The surface that the binder covered on its target, a BglG family transcription antiterminator, was largely helical, with aliphatic and aromatic side chains bordered by charged ones. All binding effects described here were estimated from modeled structures, and none was tested experimentally.

Target sequence: MECEFNKSLYLVLADHLNFAVQRVRDGIIITNRVFWEIKNYYPKEFKVGLMAIYMFEEKLGITLPEEEAANIAFHFANATMGKQESHDTMKYAKVIGEIINIVIFSLNRNVDRQSAHYMRFVTHIKFFVERYFTDSMLNNQNDLLYNQMKSAYPKEMAVALKIKTFLEQKYGTPLTNEEVTFLVVHIVRIMQE

Starting binder: MSKEIKEFLEELLEEFDFDDEEEEEFFNELVQLFEEFMNTDPDNKEDEAEAIEEMINMLIKMIEIIFKFEKKRRRKRKKNQ

Predicted starting complex, target first:
Amino acid sequence: MECEFNKSLYLVLADHLNFAVQRVRDGIIITNRVFWEIKNYYPKEFKVGLMAIYMFEEKLGITLPEEEAANIAFHFANATMGKQESHDTMKYAKVIGEIINIVIFSLNRNVDRQSAHYMRFVTHIKFFVERYFTDSMLNNQNDLLYNQMKSAYPKEMAVALKIKTFLEQKYGTPLTNEEVTFLVVHIVRIMQE
Amino acid sequence: MSKEIKEFLEELLEEFDFDDEEEEEFFNELVQLFEEFMNTDPDNKEDEAEAIEEMINMLIKMIEIIFKFEKKRRRKRKKNQ
Repeated sequence: MECEFNKSLYLVLADHLNFAVQRVRDGIIITNRVFWEIKNYYPKEFKVGLMAIYMFEEKLGITLPEEEAANIAFHFANATMGKQESHDTMKYAKVIGEIINIVIFSLNRNVDRQSAHYMRFVTHIKFFVERYFTDSMLNNQNDLLYNQMKSAYPKEMAVALKIKTFLEQKYGTPLTNEEVTFLVVHIVRIMQE
Repeated sequence: MSKEIKEFLEELLEEFDFDDEEEEEFFNELVQLFEEFMNTDPDNKEDEAEAIEEMINMLIKMIEIIFKFEKKRRRKRKKNQ
């Protein structure tokens, strides 16, 4: 039972991959403007892209560049986001990166970007960014936990408020106190590990 | 090859919970799908276009399974919150 998005993804991938093979044979070098963002923030999708590169080499003897894994990952990320436009994936990847940088630079510590703790943190930030741009933010209208976290974790709260200021200044949508609390919880967790 | 394929897929799907029978079935489907592709006889498919089509169908099946798993994991997280 194929769904409608699977047929659309098939056509996009078929078109892309046939042109990718022709580009390699013609010696045309490609770039992916968000390669590092896709690799770092959509790792499951990127690994599917790497598997595709392995299959092409194994079955056809064609060596595709790693940037093509990111291109494939980009299409997979678009398909899993539903009916959103393709440019939303690039925007989300860049915003996620900016948020991660705020956290890392504000905490002034080395972070193992290969650790399971980091990857879980990135996943939580991905879902936070999705909620922010799709008008589905957490909102329980009860500030008890927010006030408790503000009192207990002032450093982490200050970082979460930097993220709030960044998003509100750049994109306009006010961040709920529940979402700030969400950020604090996960910043605290990455600090303790 | 089977061990290497399994290790690669485990790394790809590192959030799998093998205590859940349904998730184990998803993982086994992925392993079987990949093994079928790797064991396909390329000499019977000399047409490059046919080989590319087969790869695309394989990738789409992998993506469907990963997406189904991601939806199930998202529902579990909401229930545990």

The binder was an 81-residue miniprotein. Its third helix laid hydrophobic side chains along the target, while its first two helices met the region from target Lys44 to Lys59.

The mutant Glu48Asn + Glu70Lys underperformed the starting design in silico. Both glutamates, on helix 3, had formed salt bridges, Glu48 with target Arg25 and Glu70 with target Lys44. Neutralizing one charge and reversing the other plausibly weakened the attraction, but the mutant could not be placed reliably, and neither substitution was tried alone.

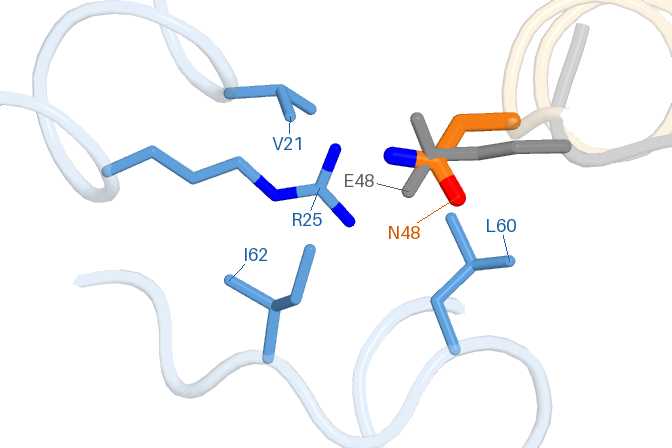
Glu48Asn near target Arg25 and Leu60, with the old side chain in gray, the new one in orange and target residues in blue. The close-ups each come from a single predicted structure, whose polar contacts are dashed; a bond that most other predictions lack is treated as absent in the text.

Leu59Arg + Arg77Phe was predicted to impair binding greatly. Binder Leu59 had rested against target Ala52 and Met55, whereas Arg77 had no stable partner. No dependable binding mode emerged. Burying a charge among nonpolar residues is the likelier cause, although the pairing leaves this unproven.

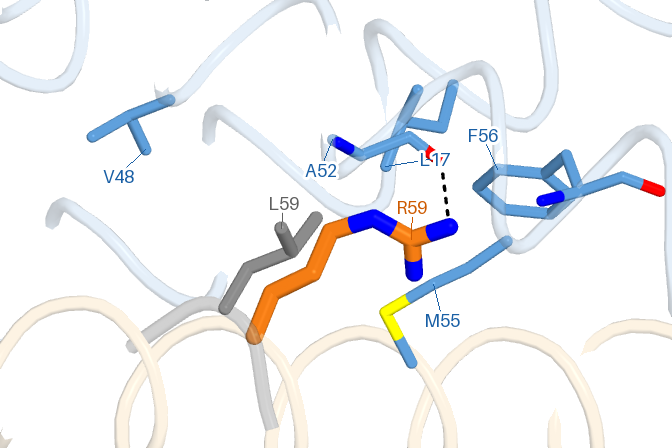
Leu59Arg beside target Ala52, Met55 and Phe56.

For Ile56Leu + Met62Lys, predicted affinity was much lower. Binder Ile56 had fitted against target Tyr10, Leu13, Ala14 and Leu17, and Met62 against target Met51. The mutant's placement was uncertain; the altered branching of leucine, the charge of lysine or both may have disturbed these hydrophobic contacts.

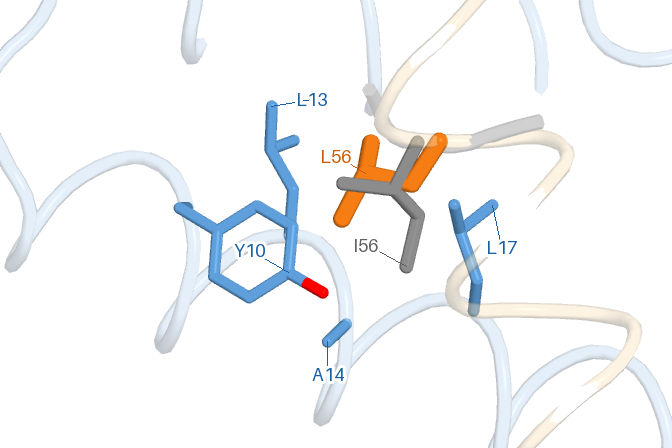
Ile56Leu among target Tyr10, Leu13, Ala14 and Leu17.

Glu11Ala produced a large predicted gain and became the best design so far. The helix 1 glutamate had formed a salt bridge with target Lys47, and alanine instead lay against that lysine. Binder Ser2, Glu4 and Ile5 now reached target Tyr54, while some contacts of Leu12, Phe34 and Met38 disappeared. A small, helix-favoring residue may have let helix 1 settle more snugly.

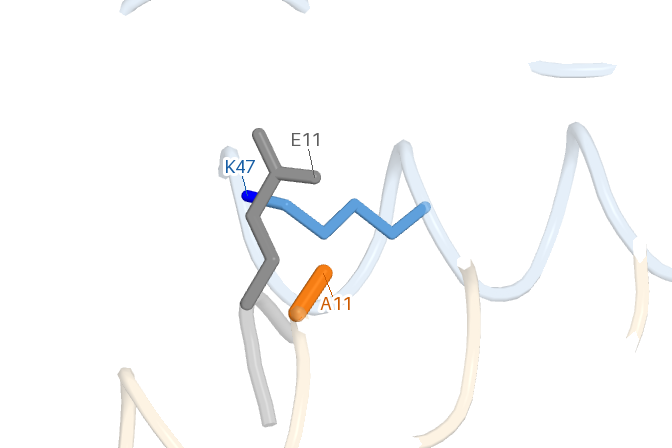
Glu11Ala next to target Lys47.

Glu15Leu was predicted to be deleterious. In the Ala11 design, binder Glu15 had taken over the salt bridge to target Lys47. Leucine touched target Pro43, Lys44 and Lys47, but these nonpolar contacts apparently did not compensate for the lost charge pairing.

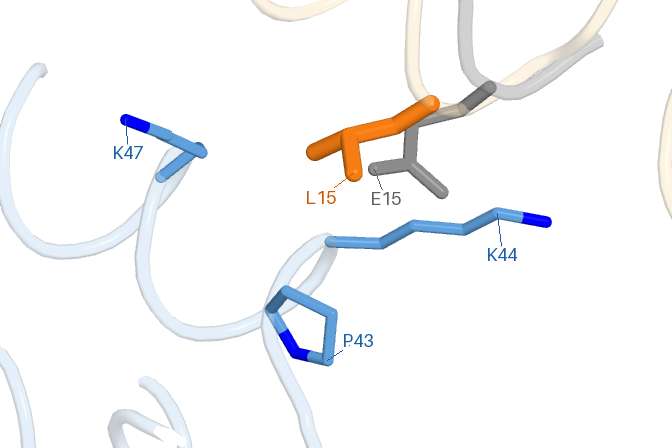
Glu15Leu near target Pro43, Lys44 and Lys47.

Ile56Lys brought a large predicted loss. The binder's isoleucine had covered target Tyr10, Ala14 and Leu17, and with lysine no reliable complex was obtained. This single substitution suggests that the patch poorly accommodates a charged group, which must shed water to enter it.

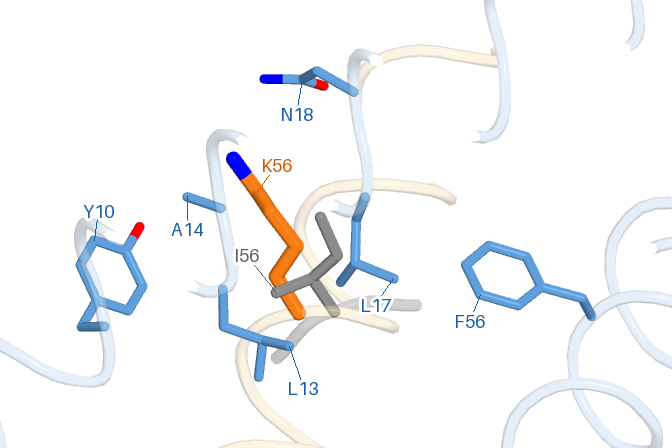
Ile56Lys facing target Tyr10, Ala14 and Leu17.

Ala51Glu + Met55His underperformed by a wide margin in silico. Binder Ala51 had only grazed target Leu60, while binder Met55 had nestled against target Met55, Phe56 and Lys59. The mutant's position was unresolved. Both substitutions brought polarity to a mostly nonpolar area, and either could have been responsible.

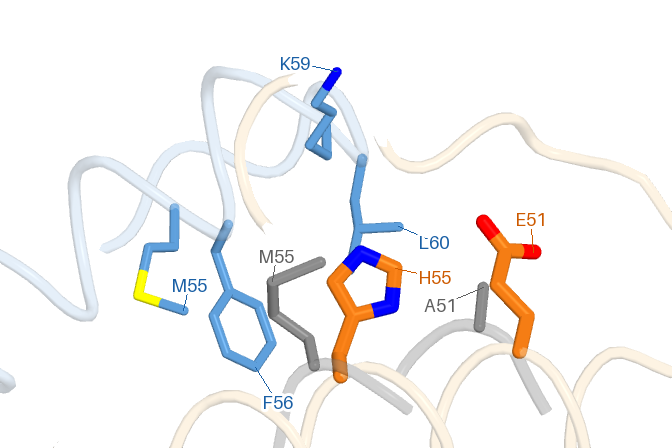
Ala51Glu + Met55His, overlaid on the earlier design's pose, with target Met55, Phe56, Lys59 and Leu60.

Pro42Ala + Ile52Val was predicted to be strongly deleterious. Pro42, in a binder loop, had touched target Lys59 and Leu60; alanine retained only Lys59. Ile52 had contacted target Val21, Phe56 and Ile62, whereas valine merely brushed its neighbors. The binder shifted, and its N-terminal residues left target Tyr54. A looser loop and a shorter side chain may together have unseated it.

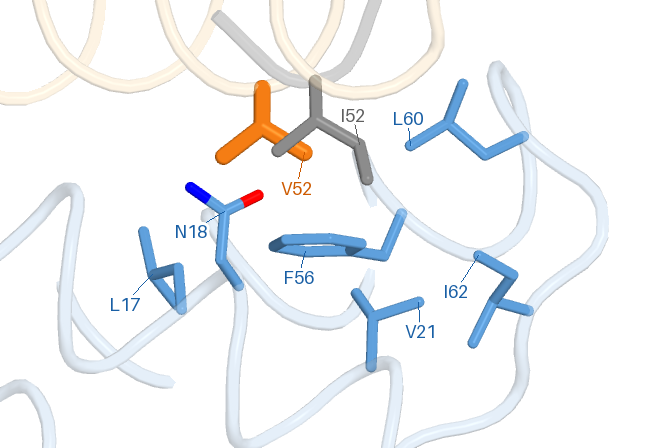
Ile52Val near target Val21, Phe56, Leu60 and Ile62.

Met38Asp + Leu59Ile was predicted to improve binding, and both substitutions were carried forward. Binder residue 38, on helix 2, kept its backbone hydrogen bond to target Lys59. Leu59 had contacted target Ala52, and isoleucine also reached target Met55 and Phe56, while binder Glu15 switched from target Lys47 to Lys44. Fuller hydrophobic packing may explain the gain, though aspartate near a lysine could also have helped.

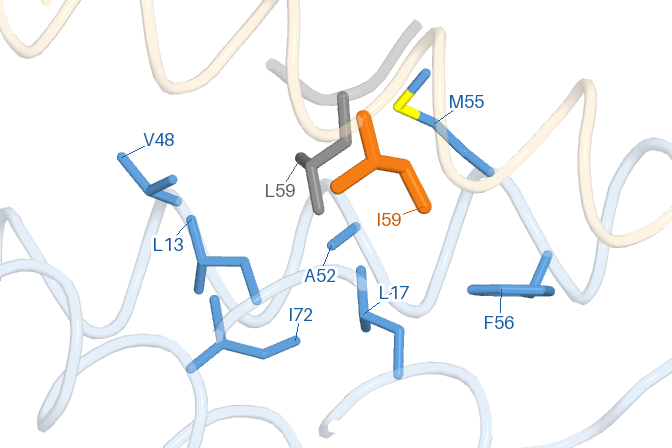
Leu59Ile beside target Ala52, Met55 and Phe56.

Phe67Lys was predicted to be neutral and was not kept. The binder's ring had spanned target Phe5, Leu9, Phe76, Ala79 and Thr80, whereas lysine touched only Phe76. The contacts do not explain why giving up so much packing cost so little.

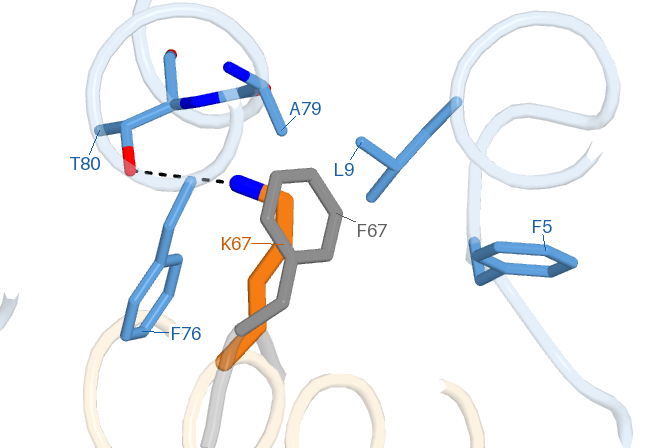
Phe67Lys near target Phe5, Leu9, Phe76, Ala79 and Thr80.

Ser2Phe left predicted affinity essentially unchanged and was also set aside. The serine, at the binder's N-terminus, had hydrogen-bonded to target Tyr54. Phenylalanine found no lasting partner, but binder Met1 moved against target Tyr54 and Glu58, perhaps making up the difference.

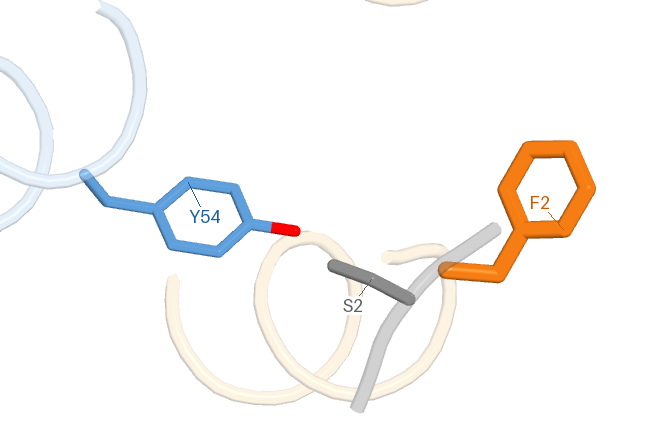
Ser2Phe beside target Tyr54.

Ile63Met + Glu70Gln was predicted to impair binding severely. Binder Ile63 had sat against target Leu13, Val48 and Phe76, and Glu70 had paired with target Lys44. The binder adopted a different pose, with methionine against target Ala14, Leu17, Asn18 and Phe56 and glutamine scarcely engaged. Loss of the branched side chain, the salt bridge or both may have released helix 3 from its site.

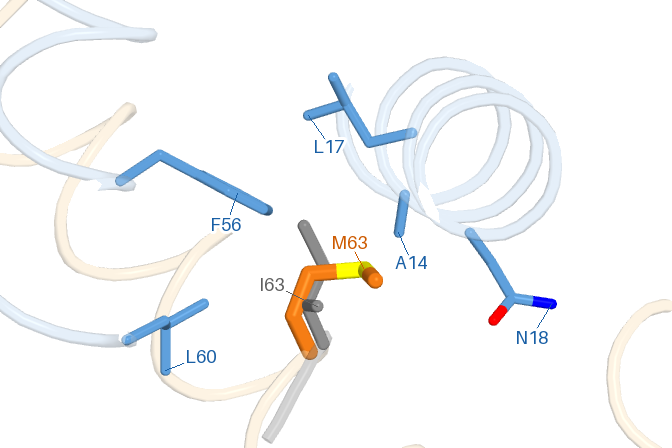
Ile63Met, with the old binder overlaid on the new pose, near target Ala14, Leu17, Asn18 and Phe56.

With Ala11His, predicted affinity was lower. Binder Ala11 had lain against target Lys47, but histidine only skimmed target Asp15 in a different binding arrangement. Since alanine had also outperformed glutamate here, the position appeared to favor a small side chain.

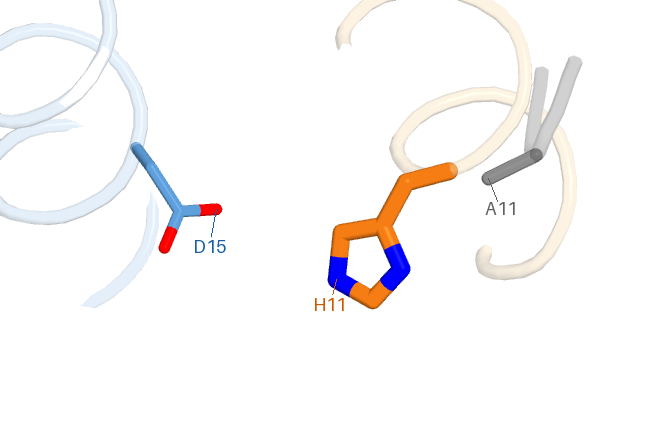
Ala11His, with the old binder overlaid on the new pose, near target Asp15.

Thr40Gln + Met55Phe gave a large predicted loss. Binder Thr40, in the loop, had made a backbone hydrogen bond to target Lys59, which glutamine hardly reached. Phenylalanine kept methionine's contacts with target Met55 and Phe56 but exchanged Lys59 and Leu60 for Leu17 and Ala52, and the binder shifted. The rigid ring may have fitted poorly, though its effect cannot be separated from the loop change.

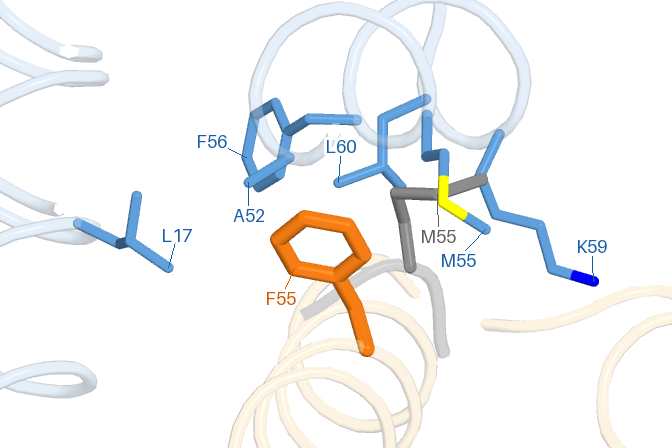
Met55Phe among target Leu17, Ala52, Met55, Phe56, Lys59 and Leu60.

Ile52Val + Asn57Arg outperformed the best design so far in silico and replaced it. Valine kept the contact with target Val21 but lost Ile62, and arginine gave up asparagine's hydrogen bond to target Tyr10. Elsewhere, binder Glu15 returned to target Lys47, Phe16 met target Lys44, and Glu48 pressed against target Arg25. The local contacts do not account for the gain. Ile52Val had fared badly alongside Pro42Ala, so that loss may have reflected the missing proline or the different background.

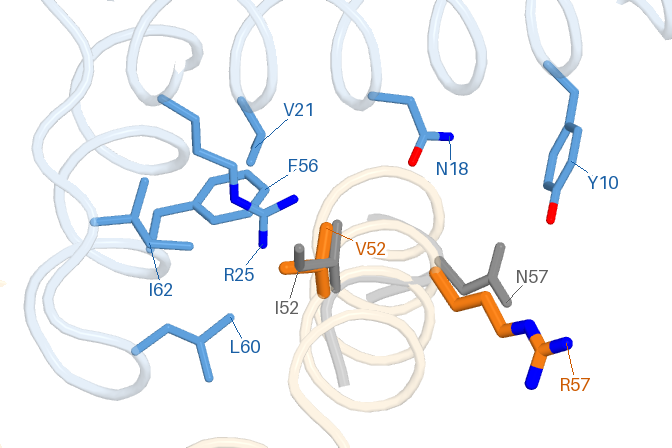
Ile52Val + Asn57Arg with target Tyr10, Val21, Arg25 and Ile62.

The best design overall carried Glu11Ala + Met38Asp + Ile52Val + Asn57Arg + Leu59Ile. Its interface was modeled with confidence, and its predicted affinity was much higher than that of the starting design.

Its sequence: MSKEIKEFLEALLEEFDFDDEEEEEFFNELVQLFEEFDNTDPDNKEDEAEAVEEMIRMIIKMIEIIFKFEKKRRRKRKKNQ

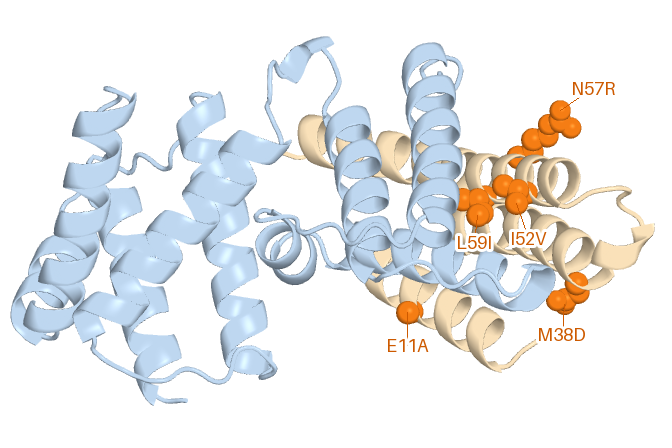
The final complex, with the target in pale blue, the binder in pale orange and side chains that differ from the start as orange spheres.

The predictions favored a continuous hydrophobic face on binder helix 3. Met55, Ile56, Ile59, Ile60, Met62 and Ile63 covered the target surface around Leu13, Leu17, Met51, Met55 and Phe56, supported by Phe8, Phe34 and Phe37 from the other helices. Branched aliphatic residues suited binder positions 56, 59 and 63, and flexible methionine suited 55. Mutants with charged or polar residues in this core fared poorly, although only Ile56Lys isolated the effect.

At the rim, the models favored a small residue at binder position 11 and glutamate at 15, facing target Lys44 and Lys47. They also supported keeping binder Glu48 and Glu70 opposite target Arg25 and Lys44, and preserving the loop with Thr40 and Pro42 beside target Lys59, though that evidence came from paired substitutions. Binder positions 2 and 67 each tolerated a very different side chain. The changes to avoid were charge in the core, bulk at position 11 and loss of the acidic residues facing the target's basic rim.